Interviewer: The binder covers a patch of strands and loops on the bacterial glycine cleavage system H protein, where acidic side chains lie near a tyrosine, a lysine and some nonpolar residues.

The target sequence is: MKPEDLLYRESHEWAAIEEEGGSKIATIGISAFAVEQLTDITYLALPQIGKQVAAGEEIGELESVKAIASIYSPVTGEVIAVNETLPEKLELLNDDAYNDGWVAKIRVTDDSSLSGLLDYAAYTKQCQEG

The starting minibinder is: GIEELAEEFVEAVGEYLKEHPLSQPERNEYRGRALAAFLRRARREGYSVEEGLEELRRIYSPEKMRRLLEAYEAVQ

Co-folded model of the target and the binder:
Amino acid sequence: MKPEDLLYRESHEWAAIEEEGGSKIATIGISAFAVEQLTDITYLALPQIGKQVAAGEEIGELESVKAIASIYSPVTGEVIAVNETLPEKLELLNDDAYNDGWVAKIRVTDDSSLSGLLDYAAYTKQCQEG
Amino acid sequence: GIEELAEEFVEAVGEYLKEHPLSQPERNEYRGRALAAFLRRARREGYSVEEGLEELRRIYSPEKMRRLLEAYEAVQ
């Protein structure tokens, strides 16, 4: 997936939205910018399959040598899949943040939750301003 | 000095946790015991507990520091 085509939460989660039947499915992960800022990732707590989550709710966690970062859901919905290999291959967060570094898939249950997300231009402007 | 001791502590703990796939409770027990050992060494070298902790706060994020202190309390 190309970062230019994604939606972003200001806390650095990305979302790729696909239509599937009458539902939207959000694939989510952590932006390359945020992963670079953390350095030396040591642990990932994946979201729980089946959990109902609200946009902005903490659904997982990353630890680095010096810091802890929460993973917040960019959308309101149900967690339907998680990348079970990712905790064993944390380098994928650095090496392939927008593809094999995906964290979870969420079936969107409230489409209005997407309205709070940034496009690539807005997100990259935020990262440049600090 | 205490700055170097704190830097060595952070690197050693980080390397250990990267090399050893531990559960989160096991990681917390290790961190708590490691901090206890760091504070004992800092004290032997003439530094207060507060001086040791303040140097770690300069390196760790606030949330990481909070988790470290909670882990330390759990092993007392």

What is the evidence for each mutation's effect?

Designer: Structures and outcomes are all computed, not measured, with each effect judged by comparing predicted interfaces. Every mutant is compared with the template, the best design so far.

Interviewer: Binder Arg67, on helix 4, forms salt bridges with target Glu61 and Glu63 and rests against Ile68. What does R67E do?

Designer: Predicted affinity decreases sharply, and the binder has no reliable placement. An acid facing two acids probably turns attraction into repulsion.

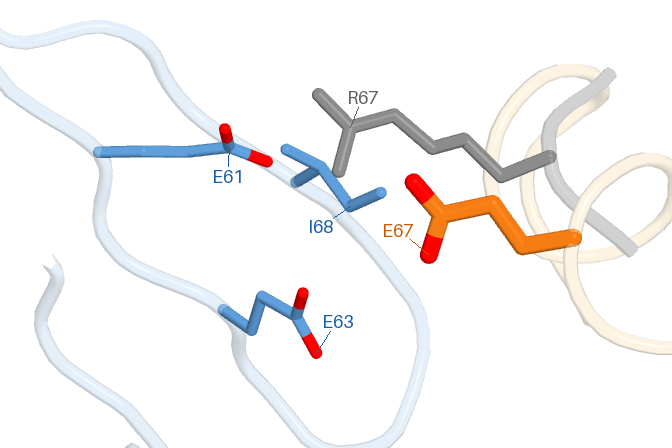
R67E beside target Glu61, Glu63 and Ile68, with the old side chain gray, the new one orange and target residues blue. Dashes in these pictures mark polar contacts in a single prediction; only those that persist from model to model count as bonds in the text.

Interviewer: On helix 2, binder Arg27 hydrogen-bonds to target Thr42, lies against Tyr43 and pairs with Glu63. What about R27L?

Designer: That mutant is far less likely to bind, by the model. No convincing complex emerges, plausibly because leucine can supply neither the hydrogen bond nor the charge.

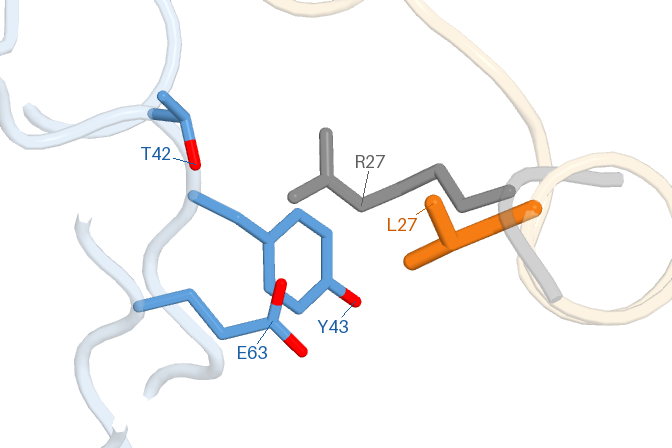
R27L overlaid on the template's pose, with target Thr42, Tyr43 and Glu63.

Interviewer: And R67I, replacing the arginine that meets the target's glutamate pair and Ile68?

Designer: Predicted binding is much weaker, with no dependable pose. Isoleucine might suit target Ile68, but apparently cannot make up for the salt bridges.

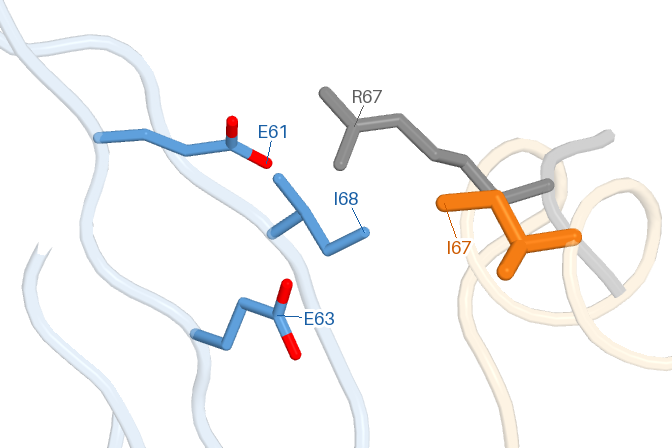
R67I with target Glu61, Glu63 and Ile68.

Interviewer: Binder Gln24, on helix 2, touches target Tyr43 and hydrogen-bonds to Glu63. How does Q24N fare?

Designer: It is predicted to be deleterious, and the placement becomes uncertain. Asparagine keeps the amide but is a carbon shorter, so reach may matter.

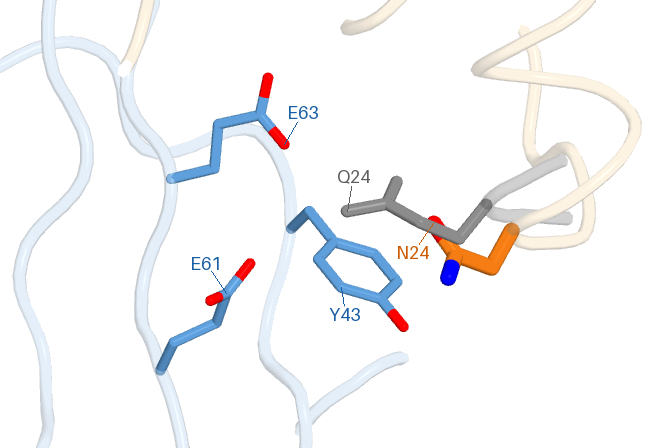
Q24N with target Tyr43, Glu61 and Glu63.

Interviewer: V10Y + R67Q changes binder Val10, on helix 1, which grazes target Val65 and Lys66, along with the arginine bridging the glutamates. What happens?

Designer: It is expected to be a much weaker binder, and it finds no settled position. Losing the charge would fit the other Arg67 mutants, though the tyrosine's effect cannot be separated.

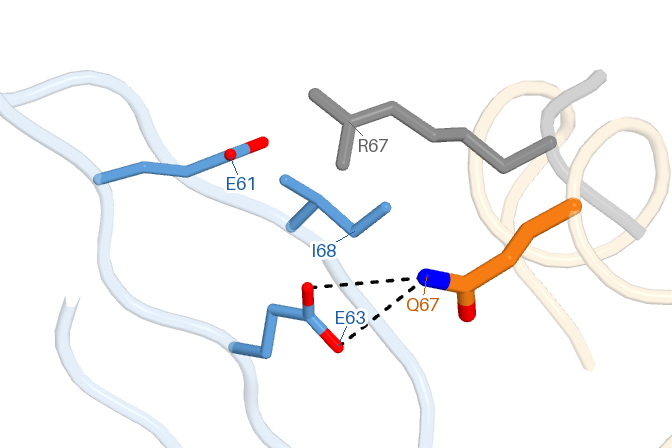
R67Q with target Glu61, Glu63 and Ile68.

Interviewer: Binder Arg31, on helix 2, also has a salt bridge to target Glu63. What about R31N?

Designer: The mutation is predicted to be neutral. Asparagine makes no lasting contact, while binder Leu17 gains packing against target Thr42 and binder Gln24 a hydrogen bond to target Tyr43. This bridge seems dispensable, or those gains offset it.

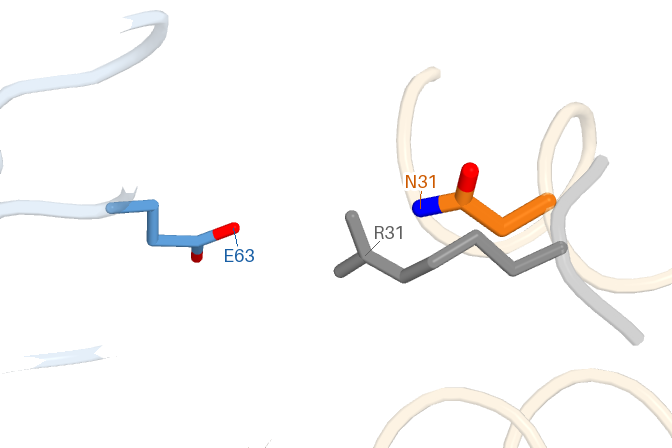
R31N with target Glu63.

Interviewer: Binder Gly14, on helix 1, just brushes target Thr42 and Val65. What does G14R do?

Designer: Predicted affinity decreases greatly. There is no trustworthy pose to inspect, but there may be too little room for arginine.

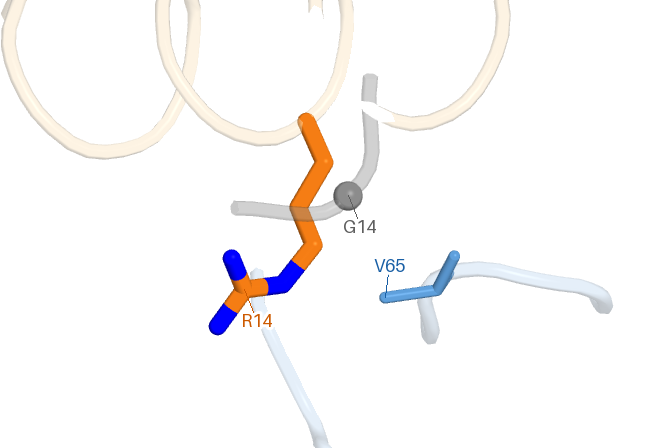
G14R with target Val65.

Interviewer: Take R27L + K64Q. Binder Arg27 meets target Thr42, Tyr43 and Glu63. Binder Lys64, on helix 4, pairs with target Glu63, hydrogen-bonds to the Ser64 backbone and lies along Lys66, Ala67 and Ile68.

Designer: By the model, this mutant is much less likely to bind, and its placement is unresolved. R27L does that alone, so little can be inferred about the glutamine.

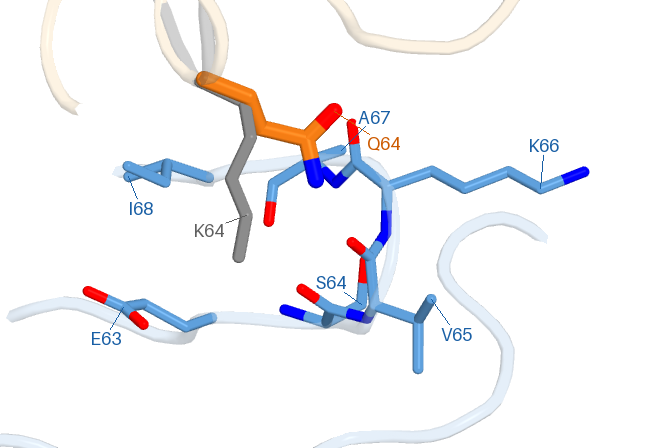
K64Q overlaid on the template's pose, with target residues Glu63 through Ile68.

Interviewer: S61E + K64M changes that same lysine and binder Ser61, a loop residue that touches target Ala67 and shares a backbone hydrogen bond with target Lys66. What is the result?

Designer: Predicted affinity increases greatly, and this becomes the template. Binder Glu61 keeps the serine's contacts. Met64 gives up the lysine's polar bonds but still lies along target Lys66, Ala67 and Ile68. A nonpolar chain may suit that surface better than a charge that must shed water, though this pair does not isolate either mutation.

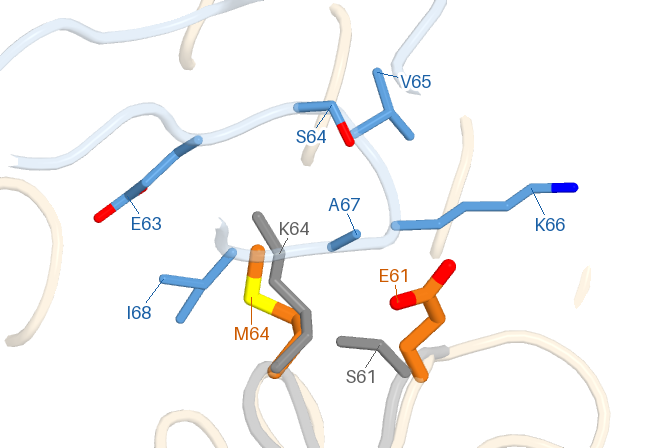
S61E + K64M with target residues Glu63 through Ile68.

Interviewer: Binder Gln24 now hydrogen-bonds to target Glu61 and Glu63 while touching Tyr43, and the binder's own Glu61 meets target Lys66 and Ala67. What about Q24N + E61L?

Designer: Predicted binding is far weaker. Leucine preserves the loop contacts, but Asn24 only skims target Tyr43, Ala45 and Glu61. Binder Arg27 loses its bond to target Thr42, and binder Arg67 its bridge to target Glu63. The shorter amide is a plausible cause, given Q24N alone, but leucine may contribute.

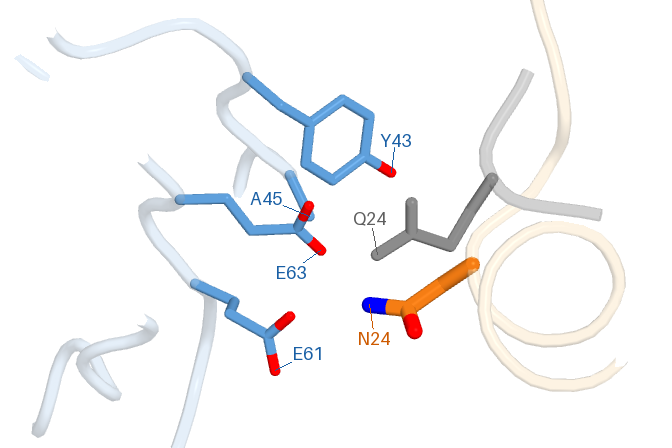
Q24N with target Tyr43, Ala45, Glu61 and Glu63.

Interviewer: And V10F + Y60T? Binder Val10 lightly touches target Val65 and Lys66, and binder Tyr60, in the loop, leans on that lysine.

Designer: This is expected to be a weaker binder. Phe10 packs against both target residues, and Thr60 still meets the lysine. Binder Glu7 gains a salt bridge to target Lys66 and binder Lys18 contacts target Asp40, while binder Ile59 loses touch with Lys66. The contacts do not clearly explain the decline.

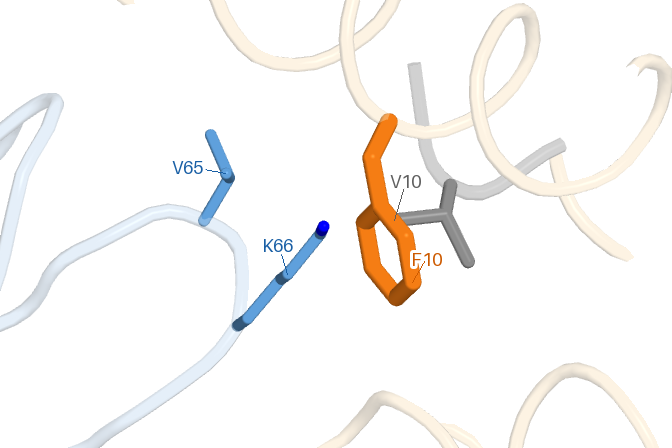
V10F with target Val65 and Lys66.

Interviewer: E61R reverses the charge of the binder residue that bonds to target Lys66's backbone and touches Ala67. Does that matter?

Designer: Predicted affinity is essentially unchanged. Arginine keeps both contacts, presumably because a backbone bond depends little on the side chain. That hints that methionine drives the gain from S61E + K64M.

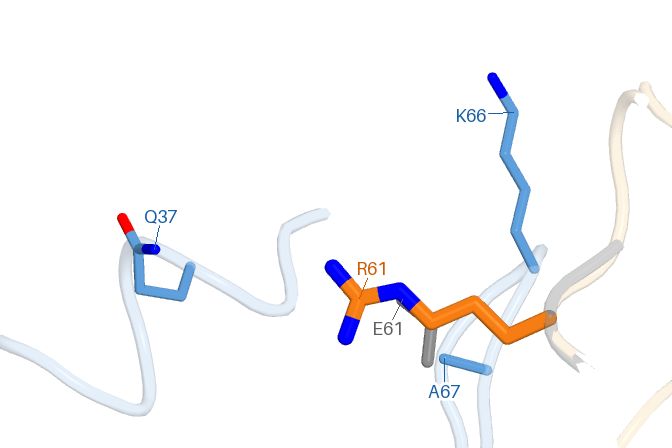
E61R with target Gln37, Lys66 and Ala67.

Interviewer: What about M64S, where the binder's methionine covers target Lys66, Ala67 and Ile68?

Designer: It is predicted to be strongly deleterious, leaving no credible pose. Serine is probably too small and polar to cover that stretch.

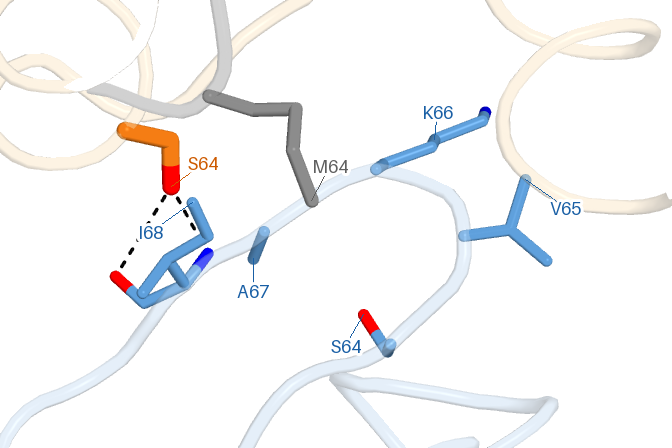
M64S with target residues Ser64 through Ile68.

Interviewer: Binder Lys18, on helix 1, rests on target Thr42, and binder Gln24 meets target Tyr43 and both glutamates. How does K18Q + Q24Y do?

Designer: Predicted binding is weaker. Gln18 still touches target Thr42. Tyr24 packs against target Tyr43 and Glu63 and hydrogen-bonds to the latter, but the bond to target Glu61 is gone. That loss may outweigh new packing by binder Val10 on target Lys66 and binder Met64 on target Glu63, although either mutation could be responsible.

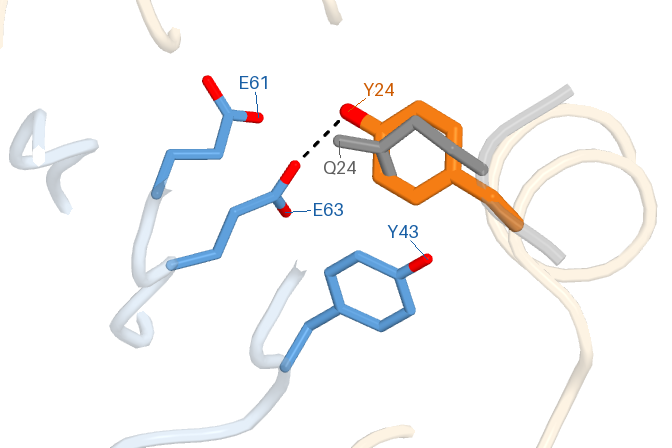
Q24Y with target Tyr43, Glu61 and Glu63.

Interviewer: And Q24E, at the same glutamine that bonds to both target glutamates?

Designer: The model makes it far less likely to bind. Glu24 has nearly the same shape but puts a negative charge near target Glu61 and Glu63, which probably repel it.

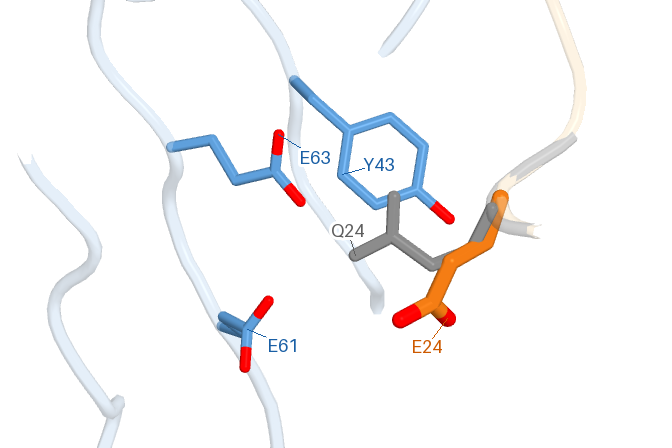
Q24E with target Tyr43, Glu61 and Glu63.

Interviewer: Binder Ile59, on helix 3, sits against target Lys66. What does I59E do?

Designer: It is predicted to be beneficial and joins the template. Glu59 forms a salt bridge with target Lys66, binder Val10 settles against that lysine, and binder Met64 reaches target Glu63. Pairing with the lysine's charge seems worth more than nonpolar contact here.

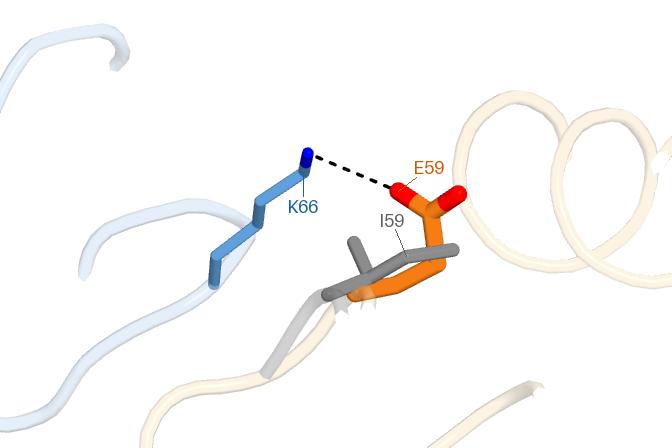
I59E with target Lys66.

Interviewer: P21K + R41E changes binder Pro21, in a loop, and Arg41, on helix 2. Neither has a persistent target contact. What happens?

Designer: Predicted binding is about the same, so the template stays. Lys21 only grazes target Glu88 and Glu41 makes no stable contact, so both are probably too peripheral to matter much.

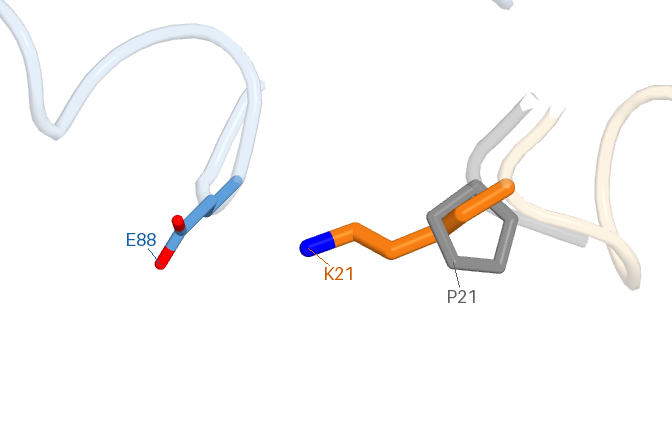
P21K with target Glu88.

Interviewer: Which design comes out best overall?

Designer: The one carrying I59E + S61E + K64M. It is expected to be a much stronger binder than the start, and its interface is predicted with confidence.

Its sequence is: GIEELAEEFVEAVGEYLKEHPLSQPERNEYRGRALAAFLRRARREGYSVEEGLEELRREYEPEMMRRLLEAYEAVQ

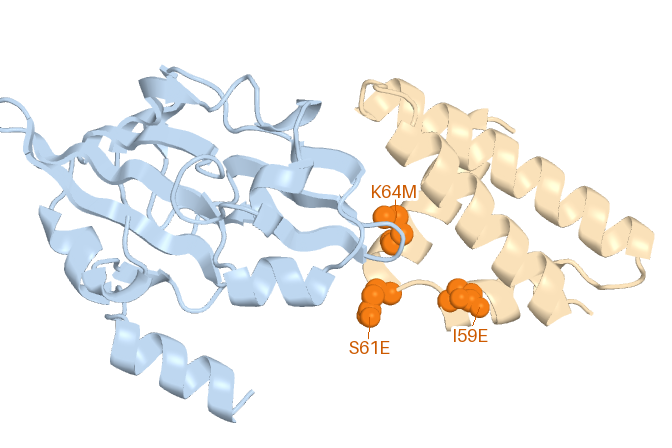
The whole final complex, with the target pale blue, the binder pale orange and the side chains changed by I59E + S61E + K64M as orange spheres.

Interviewer: So what does this target want from a binder?

Designer: The predictions favor positive charges and hydrogen-bond donors facing target Glu61 and Glu63. That means arginine at binder positions 27 and 67 and glutamine at 24, with Arg27 and Gln24 also covering target Tyr43. Binder Arg31 appears replaceable.

Along target Lys66, Ala67 and Ile68, they favor a long nonpolar side chain such as methionine at binder position 64, and an acid at 59 to pair with the lysine. Binder position 61 hydrogen-bonds through its backbone and accepts either charge.

They argue against acids at binder positions 24 and 67, uncharged replacements for Arg27 or Arg67, a shorter amide at 24, a small polar residue at 64, and a side chain as bulky as arginine in place of Gly14.